# Substitutions in a minibinder against 8-amino-7-oxononanoate synthase

Target, 8-amino-7-oxononanoate synthase: MTKVVDLLRQKSRPYLFSNTLAPVVVGASLAVFELLSQSSALRDSLAANTRHFRERMGQAGFQLRPGYHPIVPIMLGEARLASDMAARLLDHGIFVTGFSYPVVPKGAARIRVQISAAHSMAQIDKCVDAFVAVGKQLGVLP

Starting binder, 78 residues: DDLIIDFMKDDAVEEVEDFKDYKDLDESAIDDVVDNLEEMFLQFGRNNGVDEKELKRSVRAITRMARSELRLIKRANQ

Predicted structure:
Amino acid sequence: MTKVVDLLRQKSRPYLFSNTLAPVVVGASLAVFELLSQSSALRDSLAANTRHFRERMGQAGFQLRPGYHPIVPIMLGEARLASDMAARLLDHGIFVTGFSYPVVPKGAARIRVQISAAHSMAQIDKCVDAFVAVGKQLGVLP
Amino acid sequence: DDLIIDFMKDDAVEEVEDFKDYKDLDESAIDDVVDNLEEMFLQFGRNNGVDEKELKRSVRAITRMARSELRLIKRANQ
């Protein structure tokens, strides 16, 4: 019972980062060939997905920290903005959480997006499009 | 997996460094930061196929380091 409860707790909160489009949006059918492939192919896919997401988000005008990490912080500043954005992203089928004090310093609120090797470029583009739409609605983007 | 664990370490360093000049850091906030990092890294590792035993061990080590660094920052800013 304790292990099941702990798992459900972790699933509930991190679910927002890990399951953003995974089961409903089918990835490329060729991802099945990975059953016999080296783990390096999955790492290359993770890196490519991360680079694409970071590039698209930066081009749109979002503030990202420099780097190649697949845990991508979208810097928003205000706690209310981070929570409002996360709530509206949910309406677009994008499940993320805003992070604010005390988890991050006051004035440094952000949304963290976890990129997966299993994501397709189409899924990443859909996620970016949702961020852009919500960002314009909330005044993060012009 | 060593690459996935390395990403966690790099992220943890960045998250701790955000507090470098933060004056109001207290033990309750440090606990919340560390708990959040643990939860986030466990999820990230599981989603990227890291062996559960290795994952728990690595996340525990990373979050222990993060807690130690946050306490140093707290003392430095008092």
């Amino acid at each position: 019972m304790t292990k099941v409860v702990d798992l459900l707790r972790q699933k509930s909160r991190p679910y927002l980062f890990s399951n953003t489009l995974a089961p409903v949006v089918v990835g490329a059918s060729l991802a099945v060939f990975e059953l016999l492939s080296q783990s390096s192919a999955l790492r290359d896919s993770l890196a490519a997905n991360t680079r694409h997401f970071r590039e698209r988000m930066g081009q749109a005008g979002f503030q990202l920290r420099p780097g190649y990490h697949p845990i991508v912080p979208i810097m928003l500043g205000e706690a209310r903005l981070a929570s409002d954005m996360a709530a509206r992203l949910l309406d677009h089928g994008i499940f993320v959480t805003g992070f604010s004090y005390p988890v991050v310093p006051k004035g440094a609120a952000r949304i963290r997006v976890q990129i997966s090797a299993a994501h397709s470029m189409a899924q990443i583009d859909k996620c970016v499009d949702a961020f852009v739409a919500v960002g314009k609605q909330l005044g993060v983007l012009p | 997996d060593d690459l996935i664990i390395d990403f966690m370490k790099d992220d943890a360093v960045e998250e701790v460094e955000d507090f470098k000049d933060y004056k109001d850091l207290d033990e309750s906030a440090i606990d919340d930061v560390v708990d959040n990092l643990e939860e986030m890294f466990l999820q990230f590792g599981r989603n990227n196929g890291v062996d559960e035993k290795e994952l728990k061990r690595s996340v525990r080590a990373i979050t222990r380091m993060a807690r130690s660094e946050l306490r140093l920052i707290k003392r430095a800013n008092q």

The site on the target ran from a helix bearing Arg43 and Leu46, past His69, Pro70 and Ile71, to a largely nonpolar loop spanning Phe99 to Pro105. Target Arg65, Arg110 and Arg112 added positive charge. The binder covered this surface with its first two helices and the loop between them.

All structures and effects on binding described here were computed, and none was measured. Each candidate was made from the running best, initially the starting binder, and compared with it.

## F7Y

F7Y, in the binder's first helix, greatly increased predicted affinity. Binder Phe7 had rested on target His69 and Pro70; tyrosine kept both contacts and also reached target Leu46. The pose shifted, and binder Glu14 gained packing and a hydrogen bond with target His69, so the added hydroxyl may have helped partly by reseating the helix. This candidate became the running best.

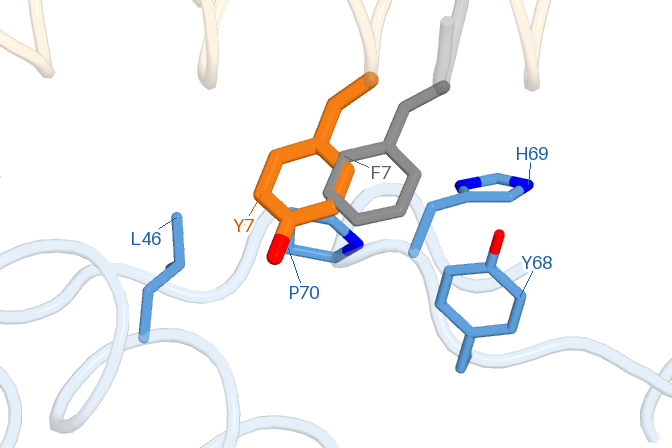
F7Y with target Leu46, Tyr68, His69 and Pro70, showing the old side chain in gray, the new in orange and target residues in blue. Here and below, any dashes link polar atoms that lie close in one sampled model; the discussion ignores those that don't recur across predictions.

## L3F

The L3F candidate ranked better. Near the start of the first helix, binder Leu3 had lain against target Arg43 alone, whereas the larger ring also met target Leu42 and Leu46, probably burying more nonpolar surface. Binder Met40 gained a backbone hydrogen bond to target Gln114. L3F was carried forward with F7Y.

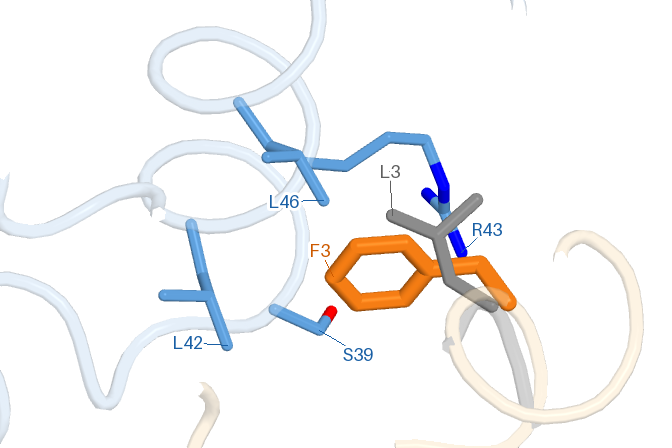
L3F with target Leu42, Arg43 and Leu46, the old binder superimposed on the new pose.

## Y7I

Predicted affinity decreased with Y7I. In the running best, binder Tyr7 touched target Leu46, Tyr68, His69 and Pro70, of which isoleucine retained only Pro70. Binder Met40 also lost contact with target Ile71. A short, branched side chain apparently could not span this patch as the ring did, and tyrosine was retained.

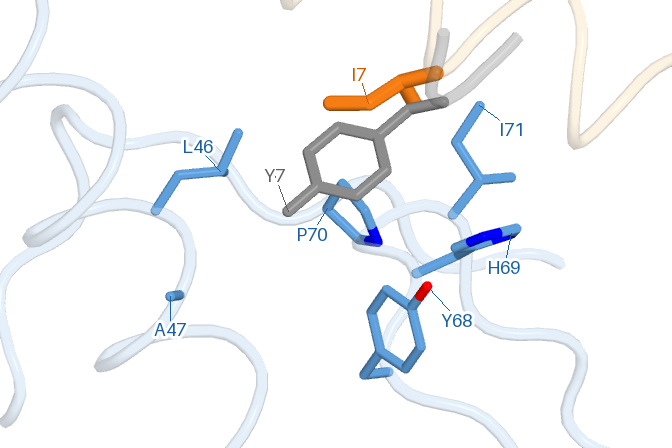
Y7I with target Leu46, Tyr68, His69, Pro70 and Ile71.

## E39Q

E39Q, in the second helix, left predicted affinity essentially unchanged. Neither glutamate nor glutamine at binder position 39 made a lasting contact with the target, which probably explains why removing the charge mattered little. The substitution was not kept.

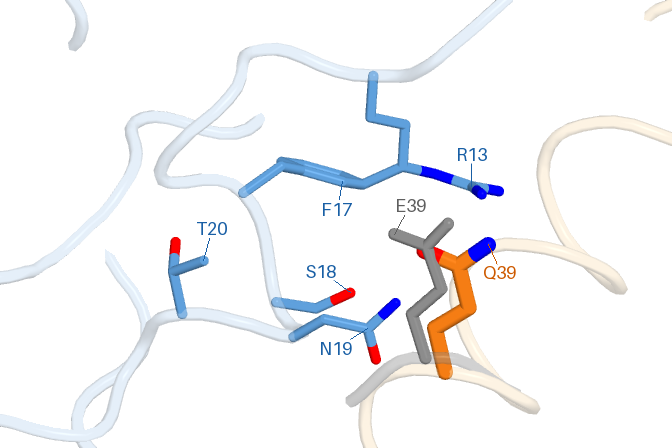
E39Q with target Arg13, Phe17, Ser18 and Asn19.

## Y7H, D18E and F19I

Combining Y7H, D18E and F19I in the first helix gave a candidate that ranked far worse and was discarded. Binder Tyr7 had covered the patch around target Pro70, binder Asp18 had formed salt bridges with target Arg65 and Arg110, and binder Phe19 had lain on target Val104 and Pro105. The candidate could not be placed reliably on the target, so neither its new contacts nor the share of each substitution could be established.

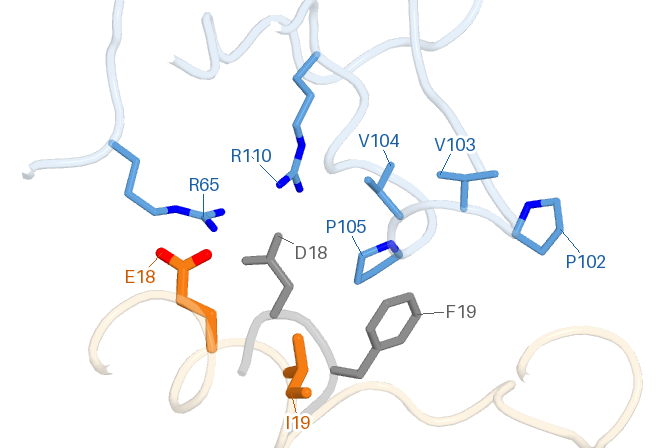
D18E and F19I, overlaid on the earlier pose, with target Arg65, Val104, Pro105 and Arg110.

## V33N

V33N alone sharply decreased predicted affinity. Binder Val33, in the second helix, had sat against target Val103, and with asparagine no dependable binding arrangement emerged. Burying a polar amide against that nonpolar side chain was plausibly costly, and asparagine also tends to weaken helices. Valine stayed.

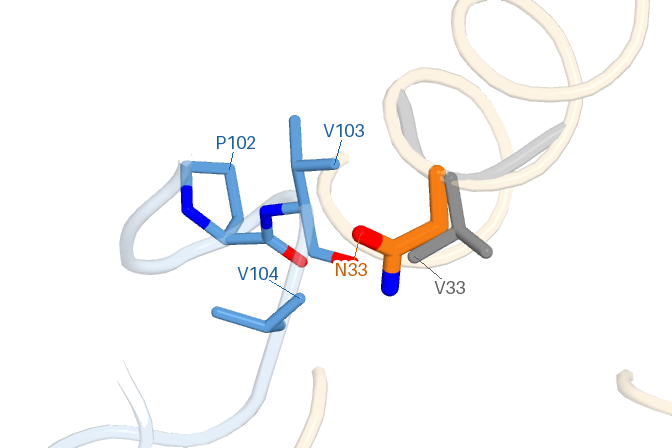
V33N, overlaid on the earlier pose, with target Pro102, Val103 and Val104.

## E15Y

With E15Y, in the first helix, the candidate ranked about the same. Binder Glu15 had formed salt bridges with target Arg110 and Arg112; tyrosine instead lay against target Val103, Val104 and Arg112 and hydrogen-bonded to the Val103 backbone. Among other changes, binder Asp11 gained a salt bridge to target Arg112, while binder Glu14 and Asn36 lost hydrogen bonds. Gains and losses appeared to cancel, and E15Y was not adopted.

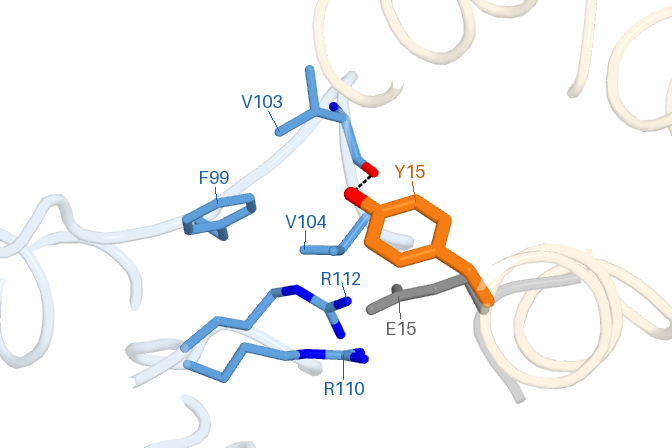
E15Y with target Val103, Val104, Arg110 and Arg112.

## E39I, F41V and N47I

The second-helix substitutions E39I, F41V and N47I together ranked far worse and were dropped. Binder Phe41 had contacted target Ile71, but in a shifted pose valine only grazed a different region. Binder Ile47 fitted more closely against target Gln114 and Ser116 than asparagine had, while binder position 39 still lacked a stable partner. Hydrogen bonds from binder Glu14 and Asn36 disappeared. Loss of the ring was a plausible cause, though it was not tested alone.

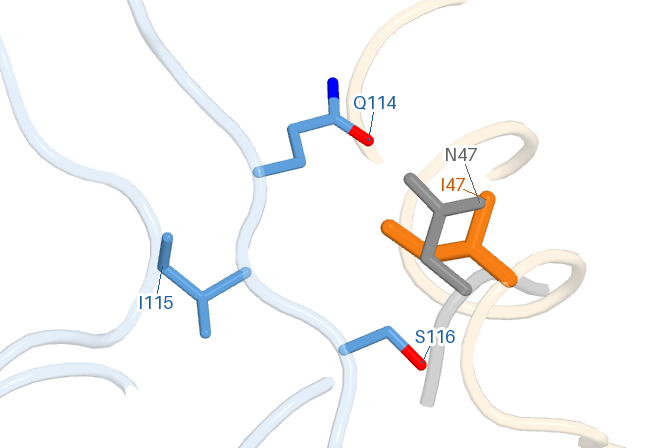
N47I with target Gln114, Ile115 and Ser116, the old binder superimposed on the new pose.

## D18W

D18W caused a large decrease in predicted affinity. Tryptophan replaced the salt bridges from binder Asp18 to target Arg65 and Arg110 with packing against those arginines and target Met75 and Ala108. The binder moved, gaining some contacts but losing the hydrogen bonds from its Glu14 and Asn36. Bulk seemed a poor substitute for a compact negative charge here, and aspartate was retained.

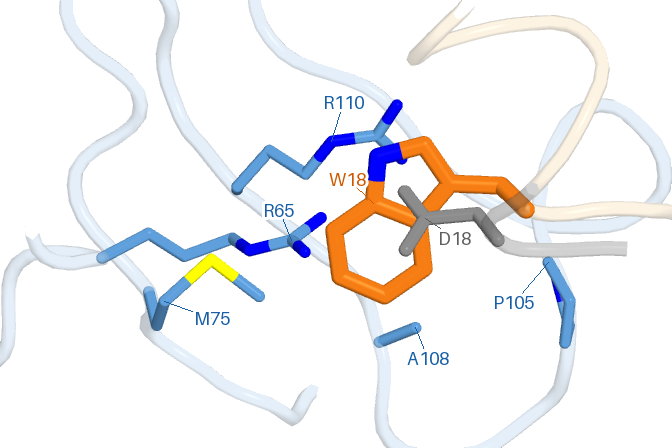
D18W with target Arg65, Met75, Ala108 and Arg110.

## Y7L, V33L and G49W

The candidate carrying Y7L, V33L and G49W ranked worse and was set aside. Binder Leu7 kept target His69 and Pro70 but no longer reached Leu46 or Tyr68, and binder Glu14 lost its hydrogen bond. Binder Leu33 still met target Val103, while Trp49, in a binder loop, added contacts with target Phe33, Leu36 and Leu42. The resemblance to Y7I suggested that the missing tyrosine contributed, although the effects could not be separated.

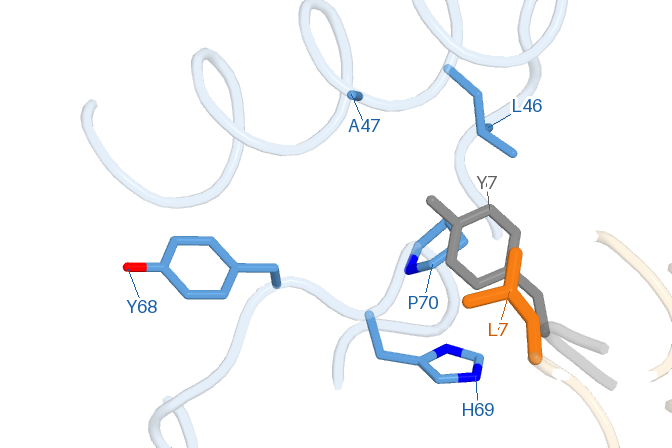
Y7L with target Leu46, Tyr68, His69 and Pro70.

## E14I

Predicted affinity decreased steeply with E14I. Binder Glu14, in the first helix, had both leaned on and hydrogen-bonded to target His69, and the isoleucine candidate yielded no trustworthy pose. Isoleucine offers neither a polar group nor a flat ring to pair with histidine, which may explain the result. The running best was unchanged.

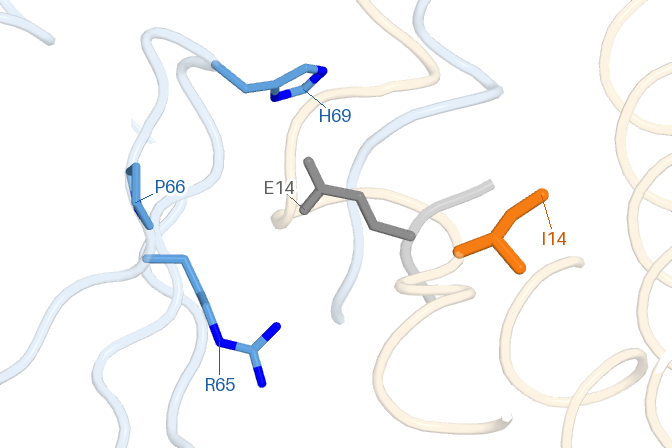
E14I with target Arg65, Pro66 and His69.

## F19W, D32A and Q43E

Together, F19W, D32A and Q43E increased predicted affinity. Binder Trp19 preserved the contacts of phenylalanine with target Val104 and Pro105 and extended to Tyr101 and Pro102 of the same loop. In the second helix, binder Ala32 touched target Pro102 as aspartate had, and binder Glu43 remained at the fringe, near target Gln114.

A broader ring suits a proline-rich surface, and removing a charge beside target Pro102 may also have helped, but no substitution was isolated. All three entered the running best.

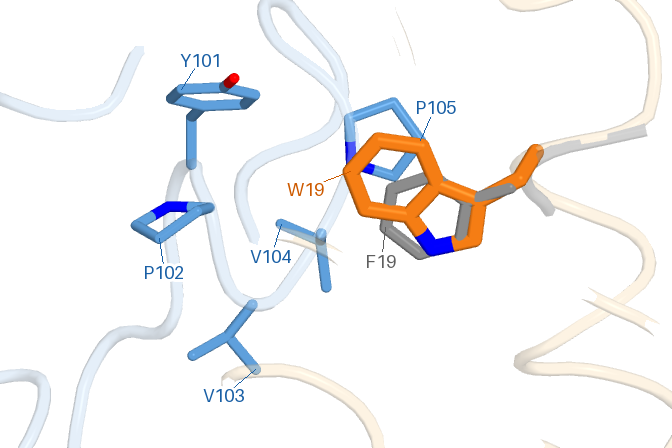
F19W with target Tyr101, Pro102, Val104 and Pro105.

## F44K

F44K, in the second helix, ranked far worse. Binder Phe44 had nestled against target Pro70, Ile71 and Gln114, whereas lysine made only a hydrogen bond to the backbone of target Ile115. The pose changed and binder Phe41 also parted from target Ile71, suggesting that the ring had supported a shared hydrophobic cluster. Phenylalanine was kept.

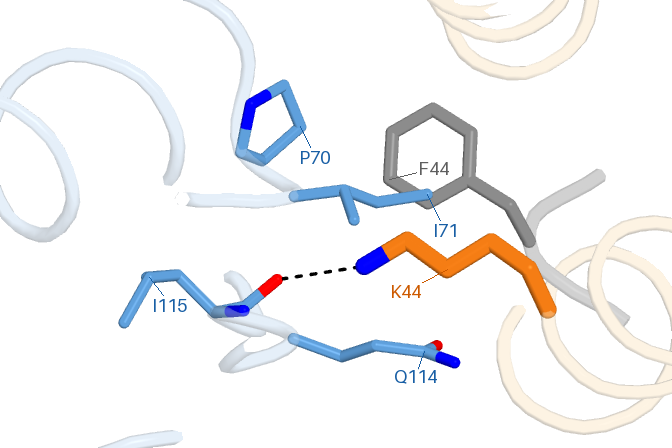
F44K with target Pro70, Ile71, Gln114 and Ile115.

## E15K, A29V and E43D

A large decrease in predicted affinity followed E15K, A29V and E43D, and none was retained. Binder Lys15 gave up the salt bridges to target Arg110 and Arg112 and placed a positive charge near the latter. Binder Val29 made fuller contact with target Tyr101 and Pro102, and binder Asp43 stayed peripheral. Charge repulsion was the likeliest explanation, although E15K was not examined separately.

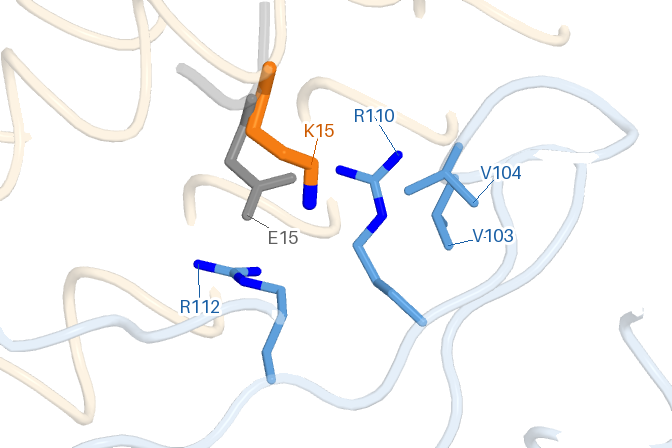
E15K with target Val103, Val104, Arg110 and Arg112.

## E14F, M40S and N47G

The combination of E14F, M40S and N47G ranked far worse and was rejected. Previously, binder Glu14 had engaged target His69, binder Met40 had lain against target Ile71 and Arg112, and binder Asn47 had brushed target Gln114. The new complex was too uncertain for its contacts to explain the result. Glycine may have loosened the second helix.

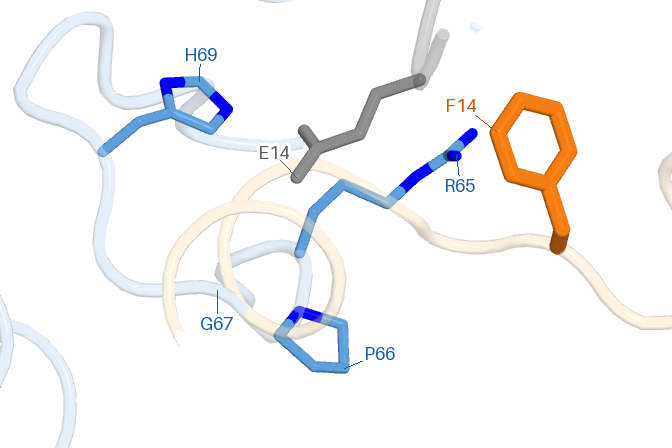
E14F, overlaid on the earlier pose, with target Arg65, Pro66 and His69.

## M40S

On its own, M40S made no appreciable difference to predicted affinity and was not kept. Binder Ser40 lacked the packing of methionine against target Ile71 and Arg112 but made a backbone hydrogen bond to target Gln114. Binder Asp11 and Glu15 gained salt bridges to target Arg112 and Arg65, respectively, perhaps compensating. M40S alone therefore did not account for the preceding result.

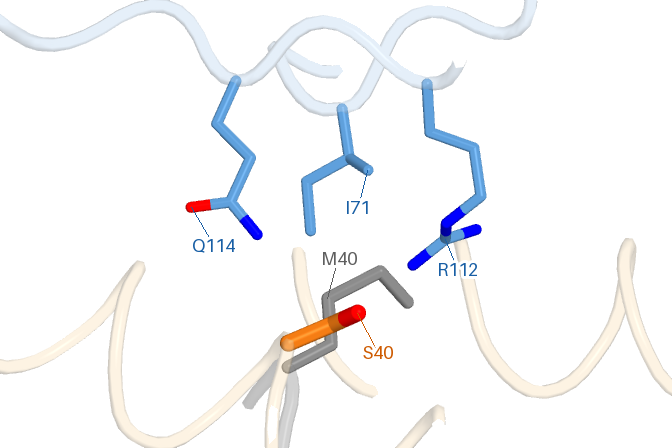
M40S with target Ile71, Arg112 and Gln114.

## F3L, E43R and N48E

F3L, E43R and N48E together ranked about level with the running best, which stayed in place. Returning to leucine at binder position 3 removed its contact with target Leu46. Binder Glu48, however, settled against that leucine and hydrogen-bonded to target Ser116 and the Ala117 backbone, where asparagine had made little contact. Binder position 43 remained marginal. The new interactions may have offset the loss of the ring.

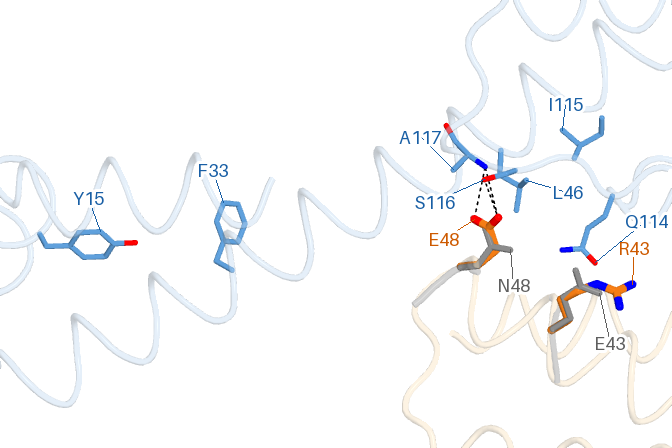
N48E and E43R with target Leu46, Gln114, Ser116 and Ala117.

## E14F, Y22R and K74L

Predicted affinity held roughly steady with E14F, Y22R and K74L, which were not carried forward. Binder Phe14 lost the hydrogen bond to target His69 but lay against both that residue and target Arg65. In the binder's loop, Arg22 kept target Pro105 and hydrogen-bonded to the Lys106 backbone, while binder Asp24 took over contact with target Tyr101. Binder position 74, in the third helix, had no persistent target contact. Phenylalanine was thus tolerated at binder position 14 in this combination.

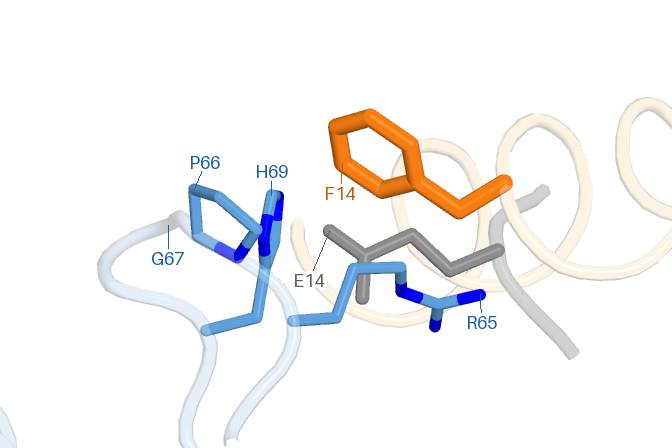
E14F with target Arg65, Pro66, Gly67 and His69.

## The final design and what the predictions favored

The best design carried L3F, F7Y, F19W, D32A and Q43E. It ranked far better than the starting binder, and its interface was predicted with confidence.

Final binder: DDFIIDYMKDDAVEEVEDWKDYKDLDESAIDAVVDNLEEMFLEFGRNNGVDEKELKRSVRAITRMARSELRLIKRANQ

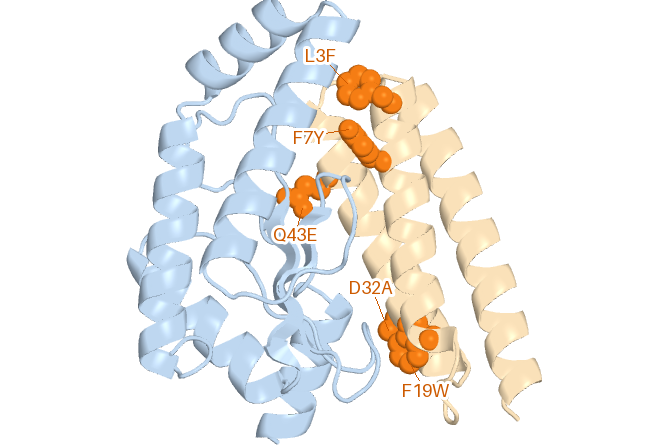
The final complex, with the target in pale blue, the binder in pale orange and side chains that differ from the start as orange spheres.

The predictions favored aromatic side chains over the target's nonpolar patches: binder Phe3 and Tyr7 across target Leu46, His69 and Pro70, and binder Phe44 on target Pro70 and Ile71. Binder Trp19 and Phe41 fitted this pattern, though their support came only from combined substitutions. Binder position 33 called for a nonpolar residue against target Val103.

Near the target's arginines, the predictions favored aspartate at binder position 18 and accepted glutamate or tyrosine at 15. Opposite target His69, glutamate suited binder position 14, with phenylalanine tolerated in one of two combinations. Binder positions 39 and 40 accepted glutamine and serine, respectively.

The changes to avoid in the binder, by these predictions, were aliphatic residues at position 7, isoleucine at 14, tryptophan at 18, asparagine at 33, lysine at 44 and probably a positive charge at 15.